# Designing a minibinder for a GCN5-related N-acetyltransferase

The target is a GCN5-related N-acetyltransferase from Actinomycetes.

Target sequence: MRIERASAQDVDGLADVLLDCVAGGASVGFLDTLTQAEAVAWWSGALAQPDTLTWVARDGGRVVGAVRLLLVANPNGTHRAEVAKLLVHRDARGRGCAGKLLDALEEAARELNRTLLILDTHTGSPAEGLYERRGWKRVGTVEDYATTPDGGLIATTFMSIRL

Starting binder: QEYEFTVIVDRNEAGDVVVLFVYAFVKGHYNPGAIPPASLYIALRRAPGATRYEIEKVVLYAKSDELAERVLALGEEAIEEVNAQ

Co-folded model of the target and the binder:
Amino acid sequence: MRIERASAQDVDGLADVLLDCVAGGASVGFLDTLTQAEAVAWWSGALAQPDTLTWVARDGGRVVGAVRLLLVANPNGTHRAEVAKLLVHRDARGRGCAGKLLDALEEAARELNRTLLILDTHTGSPAEGLYERRGWKRVGTVEDYATTPDGGLIATTFMSIRL
Amino acid sequence: QEYEFTVIVDRNEAGDVVVLFVYAFVKGHYNPGAIPPASLYIALRRAPGATRYEIEKVVLYAKSDELAERVLALGEEAIEEVNAQ
């Protein structure tokens, strides 16, 4: 399994991973009505976005995971960044994929002098446990912050790490 | 509605164009977390020695027929440009 920076060629594979995660109930900003064309459209715009970096995990030639680093543009926030869209296809779970994606992201964040990382994640999700084991600290929980793909309200845990 | 269109040409290490993609957002209201109102993704390939690219895949998303027509026109222009080079 290789971790690489995403390019526009990866948009189709990224769409497949996003659709898989949403179909599995992940609260990653989309409802379960998300279509393949919409996922391609979203990733196409996301990869073109300035001040963002996206990595893919490849199993052979197949994209099976992703993560994004969002650089804060505000002049008073150039020391921090946000982590978003940590996704692992169900076929690649239990293989250390998420950890390898985060390793690549954290290395780039250090190189860019982004020493404070912040994220939000579904309260009680497996990802929350992964972040804790990697040294991320809980900041707080906000009730009714997001919806599940089927439209229910859920709590979100905000977490941070100092690199 | 005033829209801003962006055309992206992505190339492999050999210099061949492998993706053309066009997207739109409302001018002054770019939201990087939202699905763009229109997007056209085109995967291309060119066999060794060929002079023209072949379309491998097209994915179109648009909220209206007008937006669909505009991204398709831009995609067509981009294909003509890459084939002319």

The structures and outcomes described here are computed rather than measured, so treat them as likely but untested.

## The binder's loop and the face of its sheet

What happens with P to F at position 36, in a loop of the binder?

Prediction: The mutant comes out far behind the starting design. Binder P36 rests against target A41, whereas with phenylalanine the binder cannot be placed reliably on the target. Proline is compact and restricts the backbone, so the loop may need its small size, its stiffness or both.

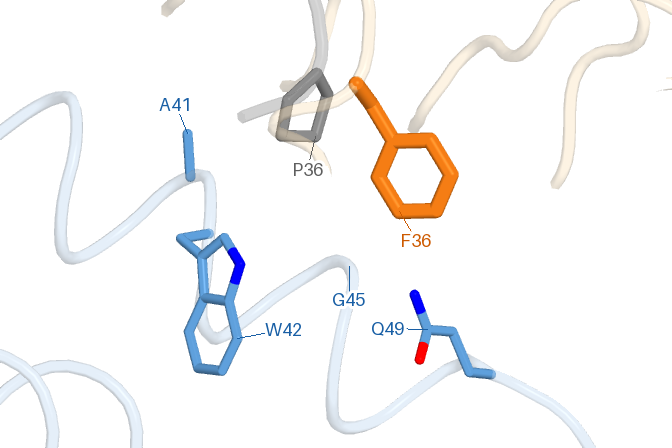
P to F at position 36, with the old side chain in gray, the new one in orange and target A41, W42, G45 and Q49 in blue. These views use one predicted model apiece and draw its polar contacts as dashes; the discussion ignores those that don't recur across predictions.

How does Y to E at position 61, on the binder's fourth strand, fare?

Prediction: This mutation is expected to hurt badly. Binder Y61 lies across A37, E38 and A41 on a target helix, and the mutant has no dependable modelled position. A plausible reason is that glutamate gives up the broad ring and brings a negative charge close to target E38.

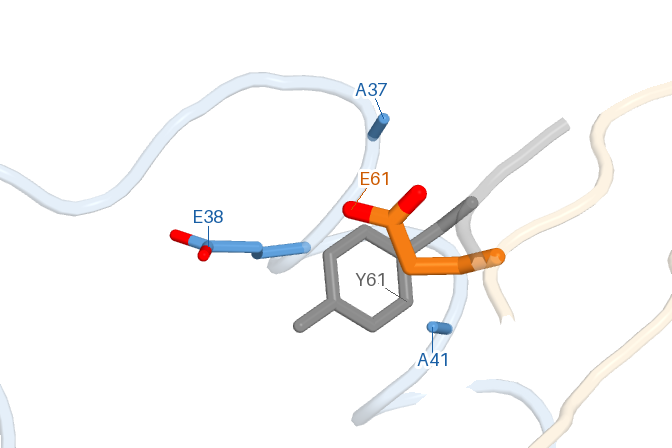
Y to E at position 61, beside target A37, E38 and A41.

What about F to A at position 21, on the binder's second strand?

Prediction: It falls behind, leaving the starting binder as the best design so far. Binder F21 sits against target S44, and with alanine the docking becomes uncertain. A methyl group probably cannot fill the space that the ring occupies.

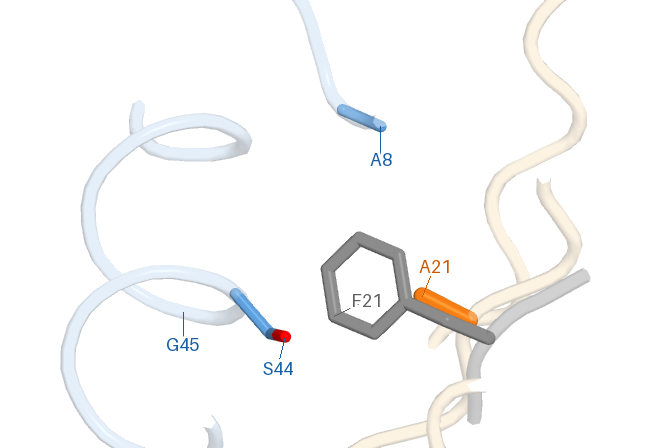
F to A at position 21, with target A8, S44 and G45.

Further along that strand, what does Y to N at position 23 do?

Prediction: The mutant comes out far ahead and becomes the best design so far. The tyrosine leans on target A48, while the asparagine forms a hydrogen bond with target S44, whose hydroxyl is a natural partner for a short amide.

Contacts shift elsewhere too. Binder D10 gains hydrogen bonds to target Q9, and binder N12 settles against that residue, while binder V18 and Y41 let go of target Q9 and V11, respectively. The benefit may come from this reseating as well as from the bond to the serine.

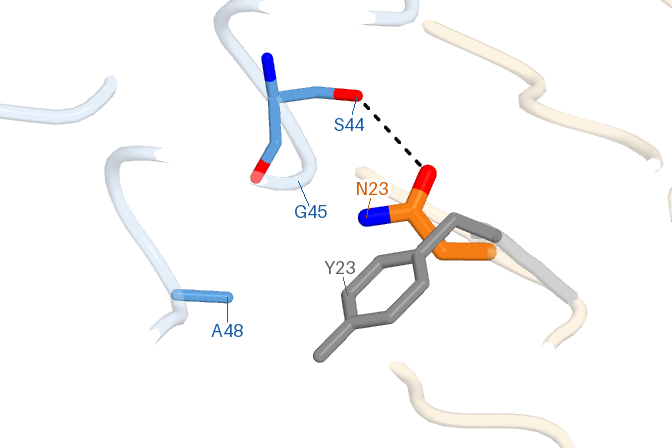
Y to N at position 23, near target S44, G45 and A48.

## Around target D12 and G45

What comes of K to R at position 57, on the binder's fourth strand?

Prediction: The mutant is about level with the best design so far, so lysine stays. Both positive side chains touch target D12 and form a salt bridge with it, which suggests that either can supply the charge. A backbone hydrogen bond from binder P32 to target Q49 disappears at no evident cost.

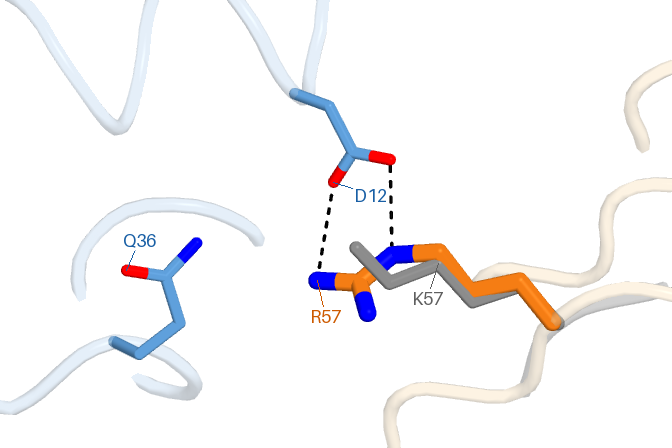
K to R at position 57, with target D12 and Q36.

How does the design respond to F to H at position 25, on the second strand?

Prediction: The change is expected to hurt and is dropped. Binder F25 only grazes target G45, and histidine makes no lasting contact. Among other shifts, binder N12 leaves target Q9, binder D10 rearranges its bonding to that residue, and binder V18 and Y41 regain their earlier contacts. The phenylalanine may therefore matter indirectly, by influencing how the sheet sits.

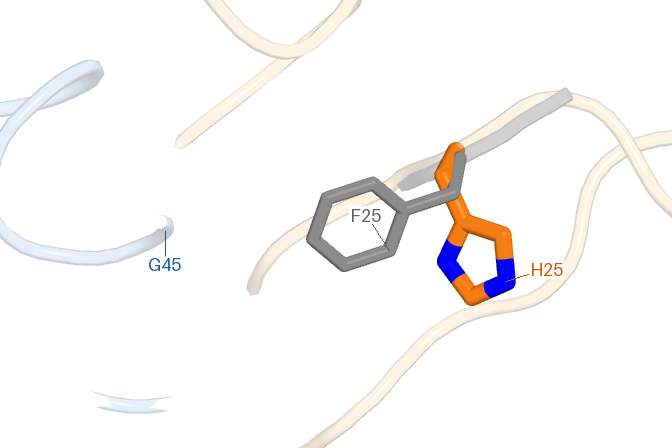
F to H at position 25, next to target G45.

And F to N at position 25?

Prediction: This mutant also comes out behind, so binder F25 remains. Asparagine gives up the light touch on target G45. Binder N12 again loses target Q9, and binder F21 loses target V11, though other contacts appear, including binder V18 with target Q9. Both replacements are smaller and more polar than phenylalanine, hinting that hydrophobic bulk is useful here.

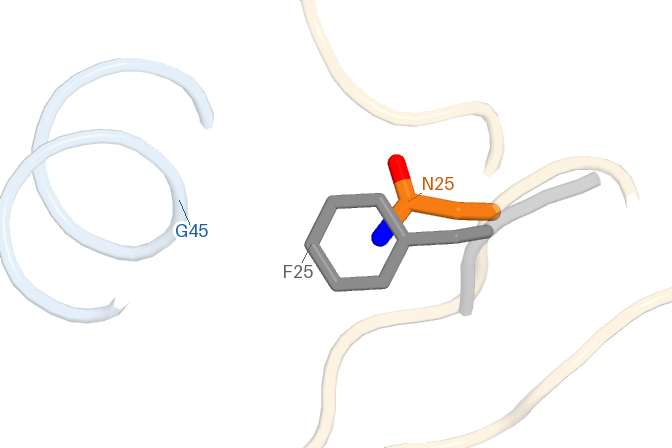
F to N at position 25, next to target G45.

What is the effect of A to R at position 43, on the binder's third strand?

Prediction: It is expected to help, and it joins N23 in the best design so far. Alanine has no consistent contact with the target, but the long, positive arginine reaches target D12 and forms a salt bridge. That pairing is the likely source of the gain, which comes despite the loss of binder P32's backbone hydrogen bond to target Q49.

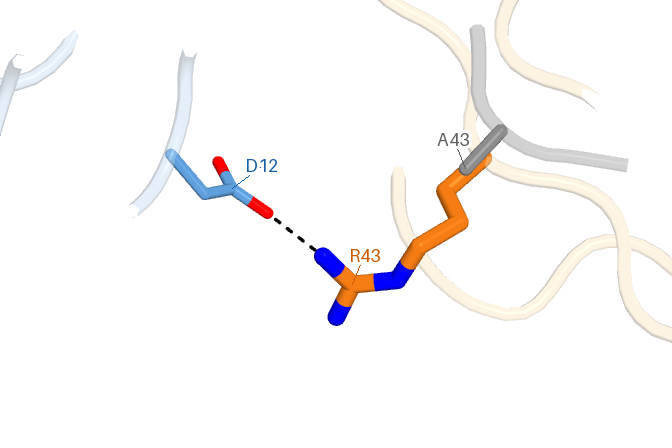
A to R at position 43, with target D12.

Back in the binder's loop, where does P to Y at position 36 land?

Prediction: It lands far behind the best design so far. Proline's contact with target A41 gives way to a tyrosine contact with target G45, about a helical turn along. Taken with the phenylalanine mutant, this suggests that a large aromatic ring cannot reproduce proline's fit or the loop shape it supports.

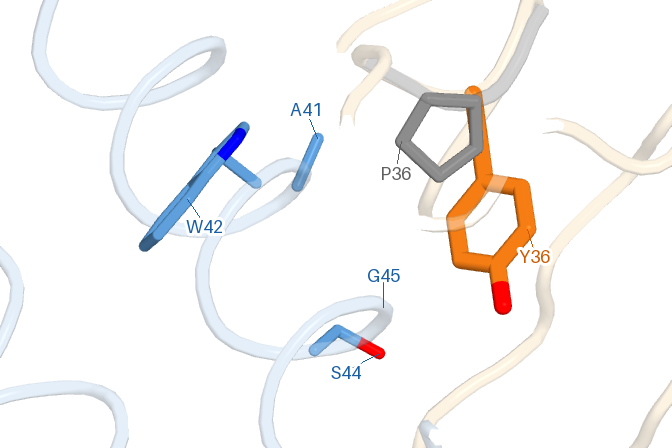
P to Y at position 36, near target A41, W42, S44 and G45.

## The patch around target Q9

What follows from D to Y at position 10, on the binder's first strand?

Prediction: The mutation is expected to hurt a great deal. Aspartate touches target A8 and hydrogen bonds with target Q9, while tyrosine spreads over target S7, A8 and Q9 without those bonds. Binder N23 and S39 also lose their hydrogen bonds to target S44, as does binder Y41 to target D12. The added surface contact apparently cannot make up for the polar pairings lost across the interface.

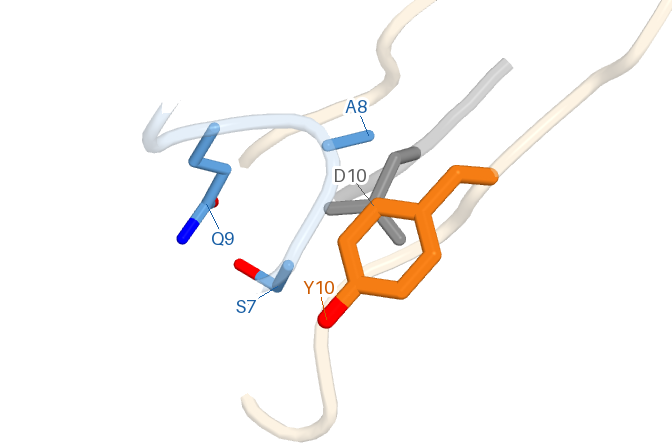
D to Y at position 10, beside target S7, A8 and Q9.

In the adjoining loop, how does N to Q at position 12 turn out?

Prediction: The mutant trails the best design so far by a wide margin. Binder N12 nestles against target Q9, but glutamine finds no stable contact, and binder D10 loses a hydrogen bond to target Q9. The amide group is the same and only a methylene is added, so this spot seems sensitive to length.

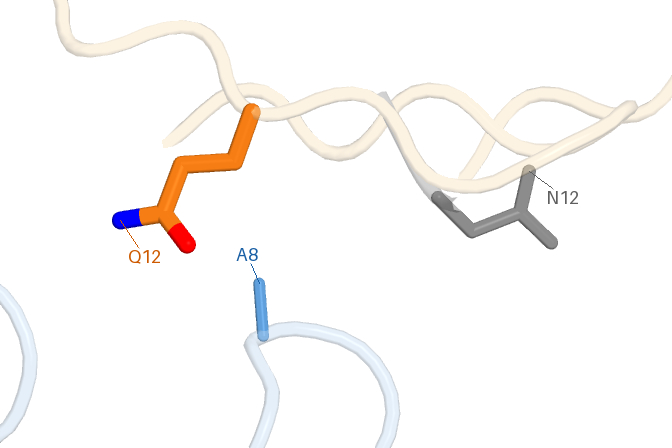
N to Q at position 12, near target A8, with the old binder laid onto the new pose.

What does R to M at position 11, on the first strand, do?

Prediction: It is expected to make little difference, and arginine is kept. Either side chain merely brushes target Q9, so the positive charge at this binder position appears to contribute little.

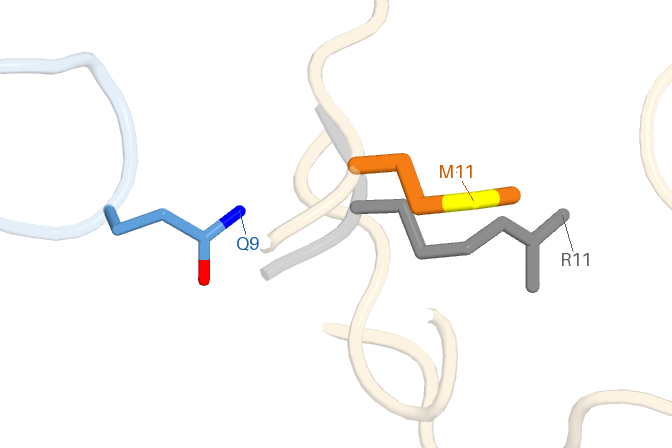
R to M at position 11, with target Q9.

How about V to H at position 17, on the binder's second strand?

Prediction: The two designs come out roughly even, so valine stays. Histidine, like valine, only skims target Q9. The position probably lies at the rim of the interface, with room for a larger, more polar group but little for it to do.

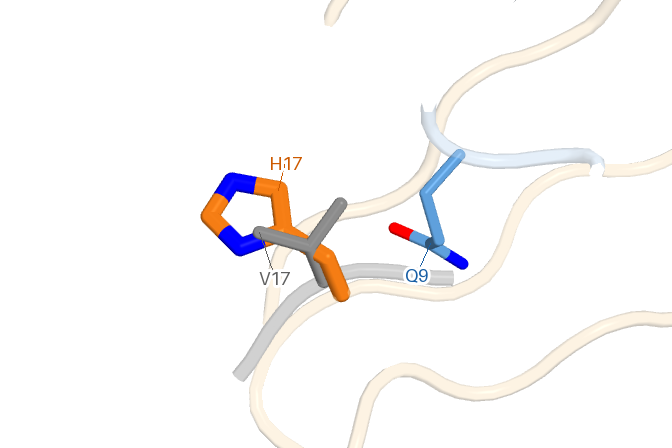
V to H at position 17, with target Q9.

## Along the target's helices

What happens with S to D at position 39, on the binder's third strand?

Prediction: This one comes out behind the best design so far. Aspartate keeps serine's contact with target A41 and its hydrogen bond to target S44, and binder I35 picks up target F30. However, binder N23 loses its own bond to target S44. The larger, charged side chain may be disturbing a neighbor that shares the same partner.

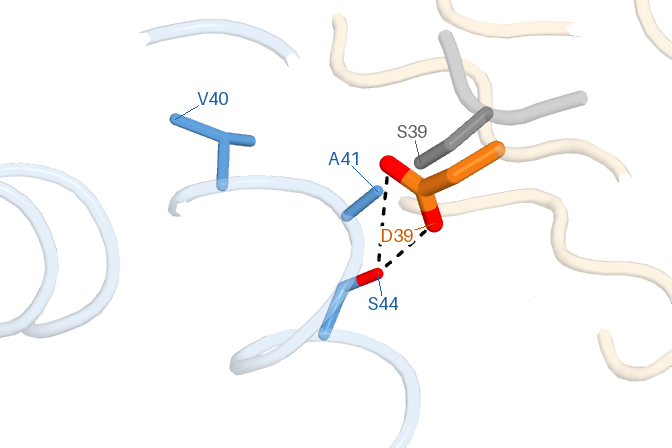
S to D at position 39, beside target V40, A41 and S44.

Where does V to I at position 19, on the second strand, leave the design?

Prediction: It stays about where it is, and the mutation is not carried forward. Both branched side chains lie against target A8 and Q9, so the extra carbon seems tolerated without reaching anything new. Binder P32 recovers its backbone hydrogen bond to target Q49, with no clear benefit.

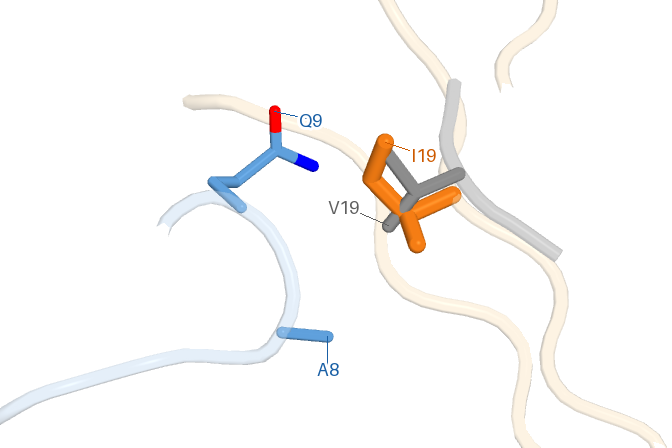
V to I at position 19, with target A8 and Q9.

How does I to F at position 8, on the binder's first strand, fare?

Prediction: The mutant comes out ahead and takes over as the best design so far. Isoleucine hardly reaches target A48, whereas phenylalanine fits against both target A8 and A48, spanning two helices. Binder F21 also gains contact with target L47, and binder I35 with target F30. The small alanines plausibly leave a shallow nonpolar surface that a flat ring covers well.

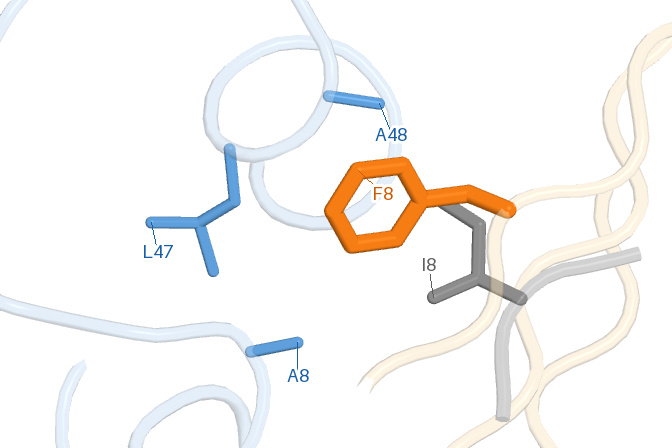
I to F at position 8, near target A8, L47 and A48.

What is the effect of I to D at position 35, in the binder loop that holds P36?

Prediction: It is expected to hurt severely, so isoleucine stays. Binder I35 tucks against target F30, E38 and W42, and with aspartate no trustworthy arrangement of the complex emerges. A negative charge is probably a poor match for aromatic rings with a glutamate beside them.

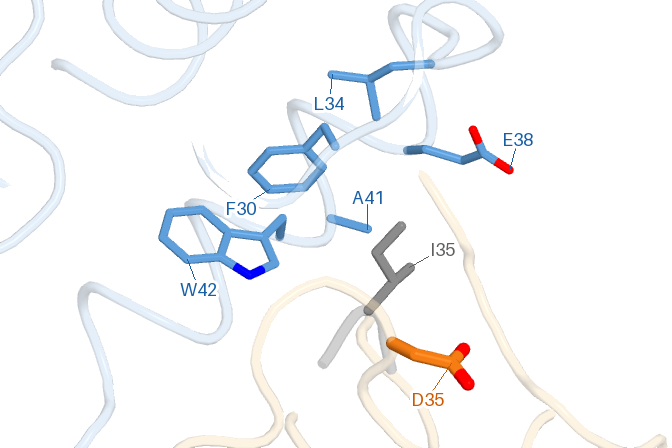
I to D at position 35, with target F30, L34, E38, A41 and W42.

## The whole interface

The best design overall combines Y to N at position 23, A to R at position 43 and I to F at position 8. It comes out far ahead of the starting binder in the prediction, and its interface is modelled with confidence.

Final binder: QEYEFTVFVDRNEAGDVVVLFVNAFVKGHYNPGAIPPASLYIRLRRAPGATRYEIEKVVLYAKSDELAERVLALGEEAIEEVNAQ

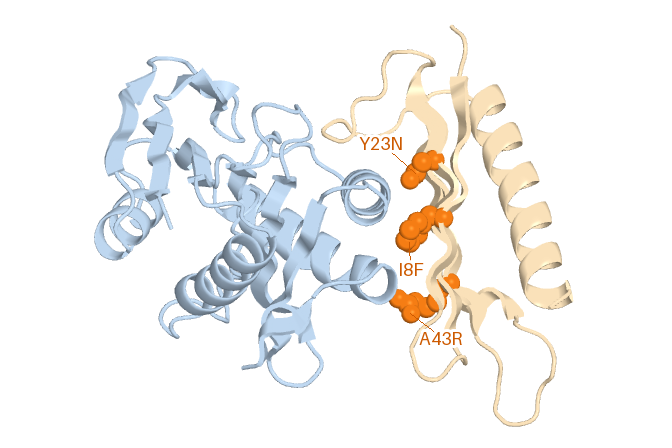
The final complex, with the target in pale blue, the binder in pale orange and the side chains that differ from the start as orange spheres.

So what does this target want from a binder? For covering its surface, the predictions favor aromatic rings on the binder's sheet: F8 over target A8 and A48, F21 among target A8, V11, S44 and L47, and Y61 across target A37, E38 and A41. In the binder's loop, they favor hydrophobic I35 against target F30 and W42, and compact P36 against target A41. Binder F25 is also preferred to the polar replacements tried, though its direct contact does not explain why.

The polar side of the interface centers on target Q9, S44 and D12. The predictions favor short polar side chains for the first two, with binder D10 and N12 at target Q9, and binder N23 and S39 at target S44. For target D12 they favor long, positive partners: arginine at binder position 43, and lysine or arginine at 57. Binder positions 11, 17 and 19 each tolerate the one alternative tried.

On the binder, the predictions argue against aromatic rings at 36, tyrosine at 10 or 23, acidic residues at 35, 39 or 61, alanine at 21 and a longer amide at 12.